Biochemist: Which surface does this minibinder cover on its target, a DUF930 domain-containing protein from Microvirga?

Target: MLPLFEEETRLEQLCDLEAMAQIAALRLFLPDRVVAYAKADTRIVGDTLIADGAAFRSKRLWYGLSFTCGLSANRQAVESFAFTLGSEIPQRLWEKYNLPDPSLDSD

Starting binder: MSLEELKRRVRFYLDGEEVTLDEMLEKLKEYEAYDEVKEIILNVMALALEPMSREITYEGFEFVTINGGLYLKAEGKKKQ

A model of the two together, with the target as the first chain:
């Protein structure tokens, strides 16, 4: 049903924005994009969105990321967030993981 | 809020033991990622005073901010 896909897309976008904010707060990166499903599909368990195979972009490079995004009961806000930063993803793997190449897309 | 005020309001725990911020930073100098980890601590300690719980894993360090506390487990690579 389309409403379920739209809700899951909304939740993923909410969590992706939170991930970028949380990573930026470390002052080590300038994140400008997250792909929650780069290496693995996301899952929703209760009010928690789990992205075990995510990636984020900073300064035109992609890095591994996994996160767990705890949502409020009405699913309008993030109430808890846990993440692990991974290593830089070599450019030769970007196509495999469906990661946009900045030279082919608008930055 | 000033760093001195944050030091007063935030509790710090290193590997399960309550320490001061200065003690935490001194102990961490033995790790290769010290500069980055110090940067993280100084930038996220205020988040411990917010209602959202947070967990960050970076280079073998696990940071948790919750209920006025910053909890750190330090299992990163040591300088040799």
């Amino acid at each position: 049903m389309l409403p379920l896909f739209e809700e899951e897309t909304r939740l993923e976008q909410l969590c992706d924005l939170e991930a970028m904010a949380q990573i930026a707060a470390l002052r080590l990166f300038l994140p400008d994009r997250v792909v929650a499903y780069a290496k693995a599909d996301t899952r929703i368990v209760g009010d928690t969105l789990i992205a075990d195979g995510a990636a984020f972009r900073s300064k035109r490079l992609w890095y591994g990321l996994s996160f767990t995004c705890g949502l409020s009961a009405n699913r309008q806000a993030v109430e808890s967030f846990a993440f692990t930063l991974g290593s830089e993803i070599p450019q030769r793997l970007w196509e495999k993981y469906n990661l946009p190449d900045p030279s082919l897309d608008s930055d | 809020m000033s760093l001195e005020e944050l030091k007063r309001r935030v509790r710090f725990y290193l590997d399960g033991e309550e320490v001061t911020l200065d003690e935490m930073l001194e102990k961490l100098k033995e790790y290769e990622a010290y500069d980055e980890v110090k940067e993280i601590i100084l930038n996220v300690m205020a988040l411990a005073l917010e209602p959202m719980s947070r967990e960050i894993t970076y280079e073998g360090f696990e940071f948790v901010t919750i209920n006025g506390g910053l909890y750190l487990k330090a299992e990163g690579k040591k300088k040799q």

Structural biologist: It covers an exposed strand edge and the neighbouring helix and loop. The binder's second strand pairs with the target backbone at Phe81, Phe83 and Leu85, while its third helix lies against target Leu26, Arg27 and Leu28. All structures and binding outcomes here are computed, not measured. Each round is compared with the parent sequence, the best design so far.

Biochemist: Is Arg54Leu, in the binder's second strand, predicted to be good or bad for binding?

Structural biologist: Neither, so the parent sequence stays. Arginine touches and hydrogen-bonds to target Gln22. Leucine loses that bond but keeps the contact and reaches target Phe81 and Phe83, perhaps an even trade of polar for hydrophobic interactions.

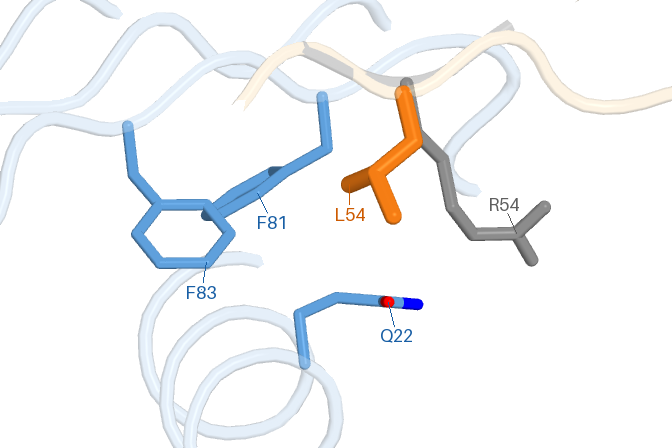
Arg54Leu beside target Gln22, Phe81 and Phe83, with the old side chain gray, the new one orange and target residues blue. Here and below, any dashes link polar atoms that lie close in one sampled model; the discussion ignores those that don't recur across predictions.

Biochemist: Assess whether Tyr58Asp, farther along that strand, damages binding.

Structural biologist: It does; predicted binding suffers. Tyrosine rests against target Leu28 and Leu85, and a short, charged aspartate is probably a poor partner for leucines. The variant cannot be placed reliably, so its own contacts are unknown.

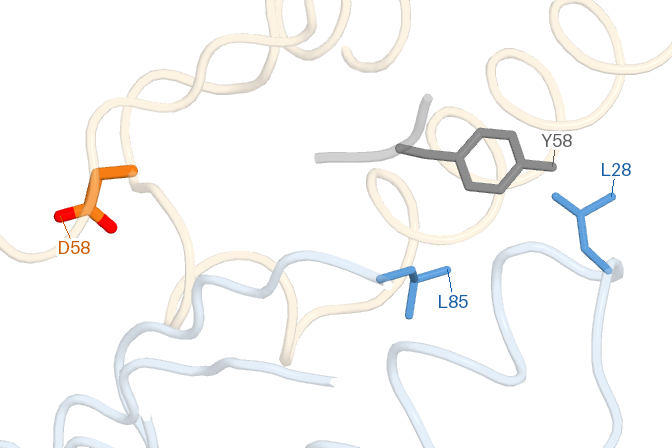
Tyr58Asp laid onto the parent pose, near target Leu28 and Leu85.

Biochemist: Does the binder bind better with Glu36Gln/Ile40Tyr in its third helix?

Structural biologist: No, it is predicted to bind far worse. In the parent sequence, Glu36 touches target Leu28, and Ile40 sits against Leu26 and Leu28. The variant's position is uncertain. A bulky tyrosine might crowd those leucines, but either substitution could be responsible.

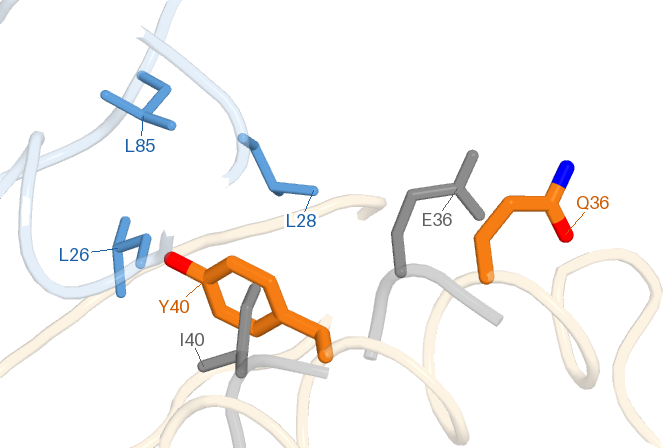
Glu36Gln/Ile40Tyr with target Leu26, Leu28 and Leu85.

Biochemist: Does Ile56Glu/Thr57Ser weaken binding?

Structural biologist: Yes, greatly, in the prediction, and no dependable binding arrangement emerges. Binder Ile56 normally meets target Leu26 and Phe83, where a charge would probably be costly. Thr57 touches target Thr84 and makes backbone hydrogen bonds to Phe83 and Leu85. Serine could keep those bonds but favors strands less, so both changes may contribute.

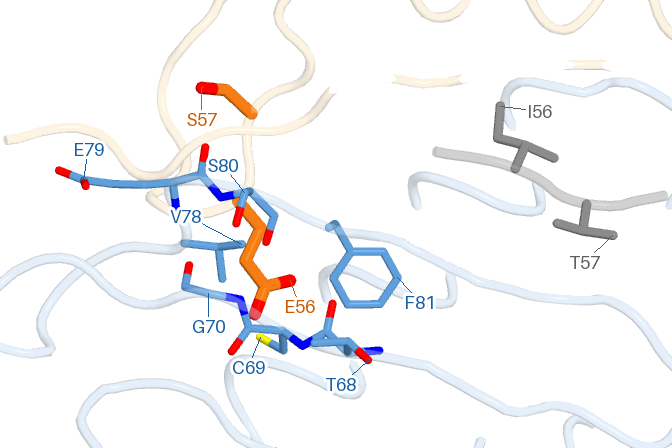
Ile56Glu/Thr57Ser laid onto the parent pose, with target residues including Val78, Glu79, Ser80 and Phe81.

Biochemist: Good or bad for binding: Ile56Trp/Tyr58Ile?

Structural biologist: Very bad, by prediction. Both strand positions stay hydrophobic, yet the binder no longer docks convincingly. Tryptophan may be too large for the space by target Leu26 and Phe83, and isoleucine may not replace tyrosine against Leu28 and Leu85. Hydrophobicity alone seems insufficient.

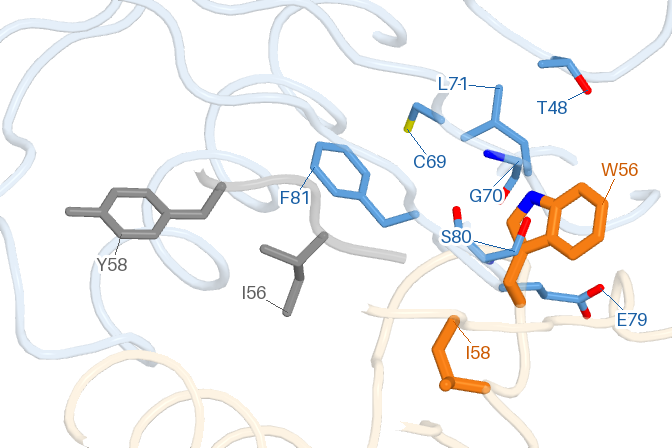
Ile56Trp/Tyr58Ile laid onto the parent pose, with target residues including Glu79, Ser80 and Phe81.

Biochemist: Would Ala33Tyr/Glu55Arg damage binding?

Structural biologist: No, predicted binding improves, and this becomes the parent sequence. Binder position 33, in a loop, has no consistent target contact before or after. Arg55 keeps glutamate's backbone hydrogen bonds to target Phe81 and Phe83 and its contact with Ala82. Reversing the charge might suit this acidic target, but the contacts neither explain the gain nor show which substitution provides it.

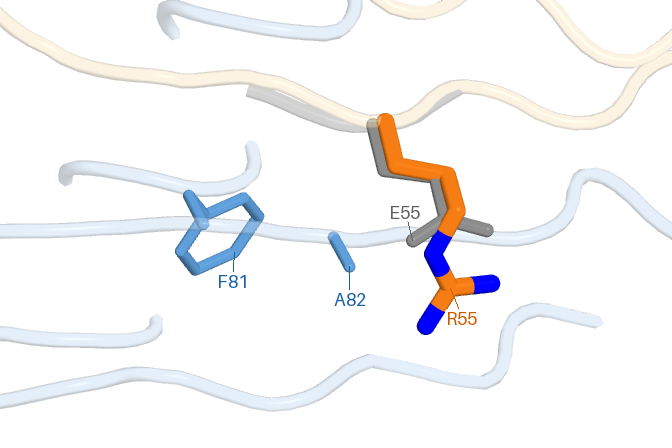
Glu55Arg beside target Phe81 and Ala82.

Biochemist: Is binding better with Ile40Lys/Arg55Thr?

Structural biologist: No, it is predicted to be far worse, with no trustworthy placement. Lysine brings a charge to the helix position facing target Leu26 and Leu28, a plausible penalty. Threonine could still pair through its backbone, but it removes the arginine beside target Ala82, and the two effects cannot be separated.

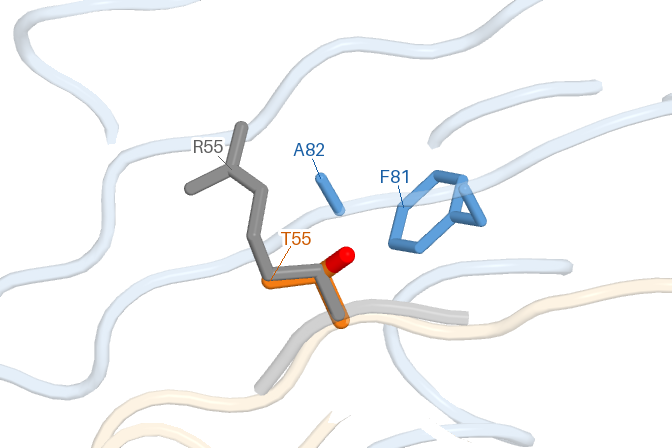
Arg55Thr laid onto the parent pose, near target Phe81 and Ala82.

Biochemist: Does Glu39Lys/Asn43Ile, in the third helix, weaken binding?

Structural biologist: Yes, the predicted loss is large. Binder Glu39 lies against target Arg27 and Leu28, and Asn43 against Arg27. The variant's contacts are unreliable, but lysine could repel that arginine, while isoleucine removes a polar neighbour from it.

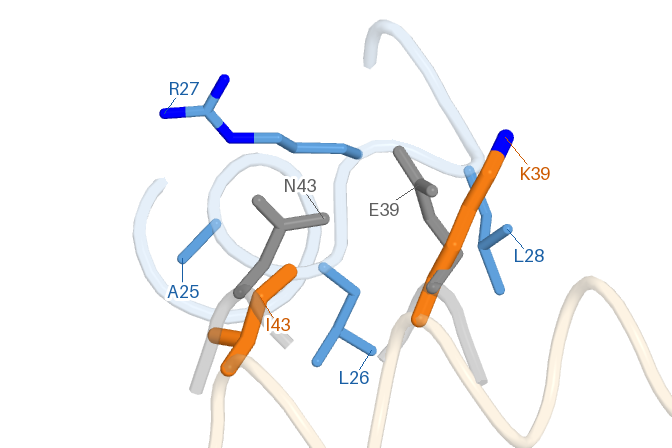
Glu39Lys/Asn43Ile beside target Ala25, Leu26, Arg27 and Leu28.

Biochemist: Is Glu39Ser/Ile66Glu good or bad for binding?

Structural biologist: Good, according to the prediction, and both substitutions join the parent sequence. Where glutamate pressed against target Arg27 and Leu28, serine only grazes them and Leu26. Position 66, in the binder's third strand, holds no lasting target contact either way. A smaller residue at 39 may let the helix settle, though this pair cannot establish that.

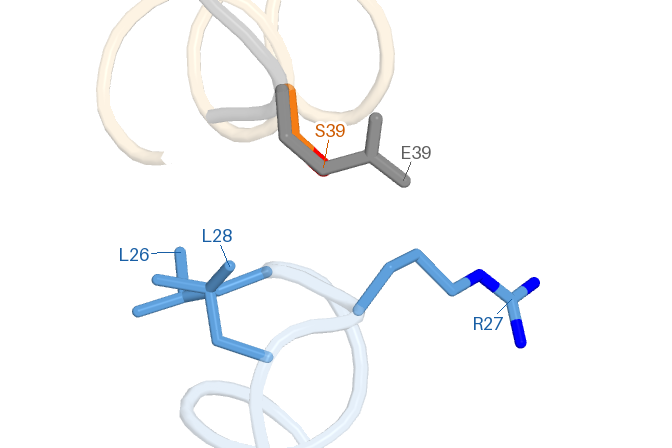
Glu39Ser beside target Leu26, Arg27 and Leu28.

Biochemist: Assess whether Tyr58Phe damages binding.

Structural biologist: It does; predicted binding suffers badly, and tyrosine stays. Phenylalanine still contacts target Leu28 and Leu85, so the contacts don't explain the loss. The only chemical difference is the hydroxyl, which appears to matter even though no hydrogen bond to the target is evident for it.

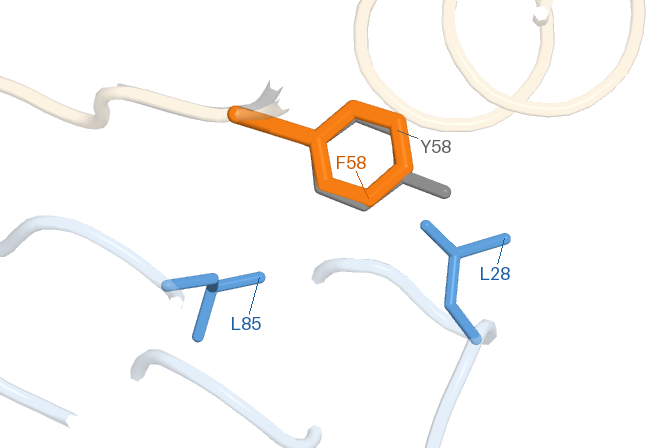
Tyr58Phe beside target Leu28 and Leu85.

Biochemist: Does the binder do better with Glu36Asp?

Structural biologist: No, predicted binding is about the same, and glutamate is kept. Both acids touch target Leu28 from the third helix, suggesting that this contact tolerates a slightly shorter side chain.

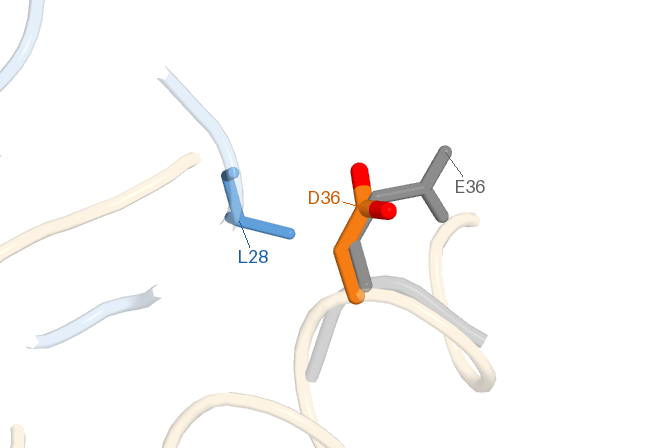
Glu36Asp beside target Leu28.

Biochemist: Does Ser39Glu/Met52Lys weaken binding?

Structural biologist: Yes, it is predicted to. The restored glutamate rests on target Leu28. In the binder loop before the pairing strand, Met52 lies along target Val78, Glu79 and Ser80. Lysine keeps Glu79 and forms a salt bridge with target Glu18, but leaves Val78 and Ser80. An exposed salt bridge may not repay that lost packing, though the larger residue at 39 could also be the cost.

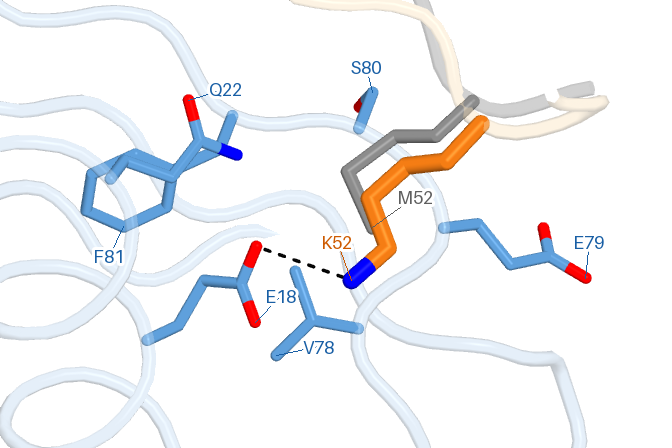
Met52Lys with target Glu18, Gln22, Val78, Glu79, Ser80 and Phe81.

Biochemist: Good or bad for binding: Ser39Tyr?

Structural biologist: Very bad, as modelled. Tyrosine makes fuller contact with target Arg27 and Leu28 than serine does, but binder Met52 loses touch with target Ser80. The ring may nudge the whole binder out of place, which fits a preference for something small at 39.

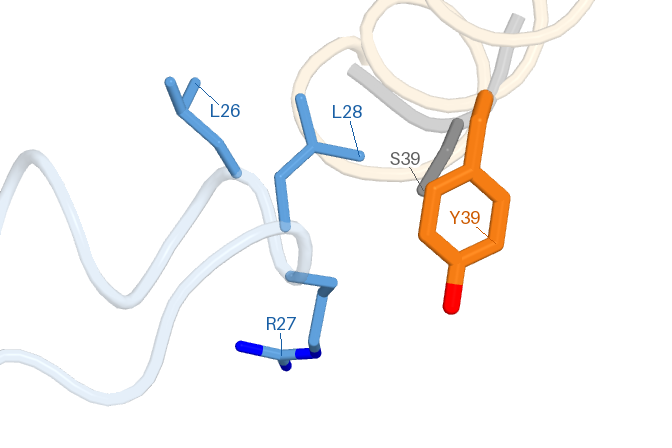
Ser39Tyr beside target Leu26, Arg27 and Leu28.

Biochemist: Would Leu47Phe, in the third helix, damage binding?

Structural biologist: No, predicted binding improves, and it enters the parent sequence. Leucine makes no persistent target contact, whereas phenylalanine reaches Ala25 on the target helix. Binder Ser39 also gains a hydrogen bond to the backbone of target Leu26. The ring probably fills spare room over the small alanine and helps seat the helix.

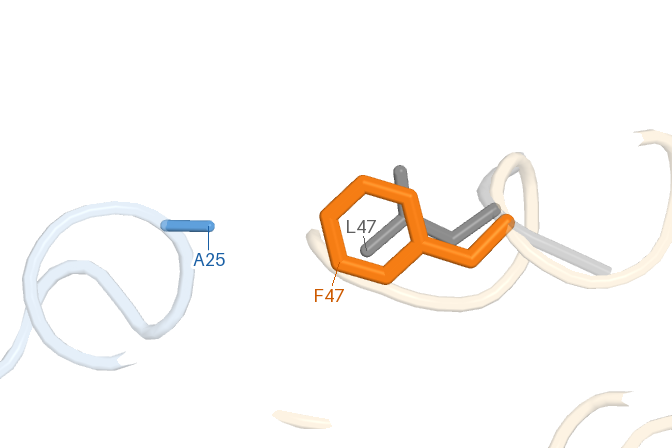
Leu47Phe beside target Ala25.

Biochemist: Is binding better with Met52Ile/Phe61Val?

Structural biologist: No, the prediction is far worse. Met52 here touches target Val78 and Ser80; isoleucine exchanges Val78 for Glu79, and the hydrogen bond from binder Ser39 to target Leu26 disappears. Position 61, in the third strand, has no regular target contact with either residue. Branching at 52 may fit poorly, or shrinking Phe61 may disturb the binder's own packing.

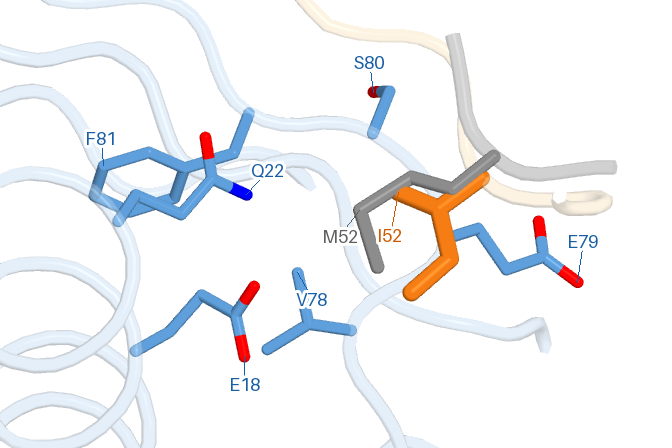
Met52Ile with target Glu18, Gln22, Val78, Glu79, Ser80 and Phe81.

Biochemist: Does Thr65Val weaken binding?

Structural biologist: No, it strengthens predicted binding and is carried forward. Neither residue at this third-strand position keeps contact with the target, so the interface offers no explanation. Valine replaces a hydroxyl with a methyl in a similar shape, which might steady the binder's fold.

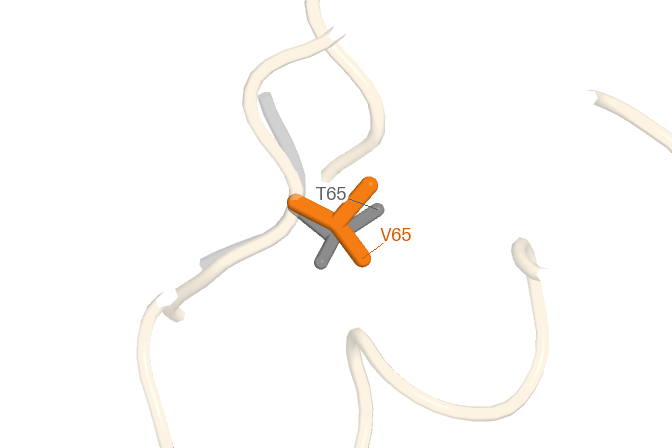
Thr65Val, with no target residue close enough to be drawn.

Biochemist: Is Arg54Glu/Tyr58Gln good or bad for binding?

Structural biologist: Very bad in the prediction, which leaves the docking uncertain. Binder Arg54 had been touching target Gln22, and Tyr58 covering Leu28 and Leu85. Losing tyrosine is a likely contributor, given its other replacements, though glutamate near an acidic target may also hurt.

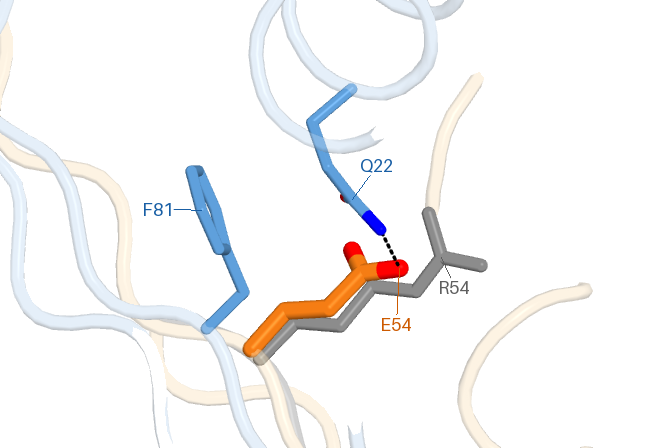
Arg54Glu beside target Gln22 and Phe81.

Biochemist: Assess whether Asn43Tyr/Arg54Ile damages binding.

Structural biologist: It does; predicted binding drops steeply, without a credible bound position. The substitutions replace the binder's contacts with target Arg27 and Gln22, respectively. Since leucine was tolerated at 54, crowding by tyrosine at 43 is a reasonable suspicion, but isoleucine branches differently and cannot be cleared.

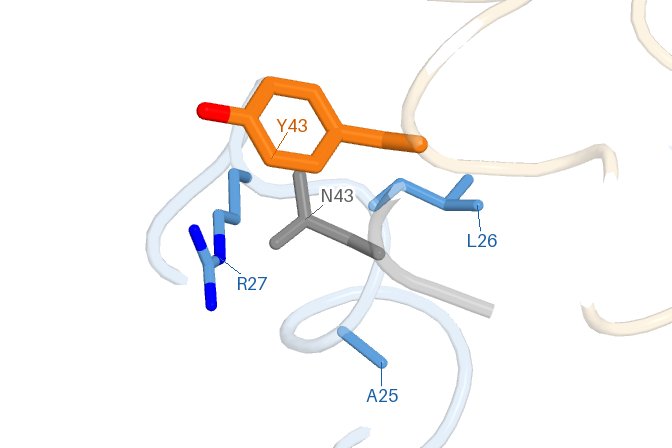
Asn43Tyr beside target Ala25, Leu26 and Arg27.

Biochemist: Which design comes out best overall?

Structural biologist: The one carrying Ala33Tyr/Glu39Ser/Leu47Phe/Glu55Arg/Thr65Val/Ile66Glu. It is predicted to bind far better than the starting design, with a confidently modelled interface.

Final binder: MSLEELKRRVRFYLDGEEVTLDEMLEKLKEYEYYDEVKSIILNVMAFALEPMSRRITYEGFEFVVENGGLYLKAEGKKKQ

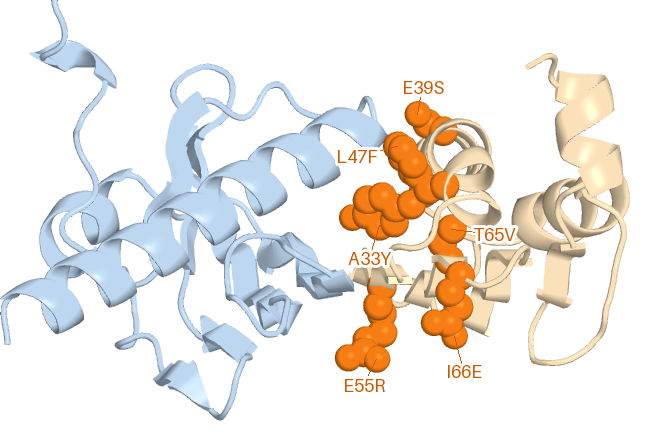
The final complex, with the target pale blue, the binder pale orange and side chains that differ from the start as orange spheres.

Biochemist: So what does this target want from a binder?

Structural biologist: The predictions favor a strand whose backbone, at binder positions 53, 55 and 57, pairs with target Phe81, Phe83 and Leu85. Beside it, they favor medium-sized hydrophobic residues, Ile40 and Ile56, against target Leu26, Leu28 and Phe83, and specifically tyrosine at 58 against Leu28 and Leu85. Flexible Met52 suits the patch by target Val78, although it was only replaced in pairs, as were both isoleucines.

On the binder helix, they favor a small serine at 39 that can hydrogen-bond to the target backbone, polar Asn43 beside target Arg27, and an aromatic ring at 47 over target Ala25. Position 36 accepts either acid, and 54 accepts arginine or leucine. Val65 helps without a direct contact, while Tyr33, Arg55 and Glu66 arrive only in paired gains.

They argue against replacing Tyr58, even with phenylalanine, and against bulk at 39. Less certainly, they warn against charges or large rings at 40 and 56, and against hydrophobic replacements for Asn43.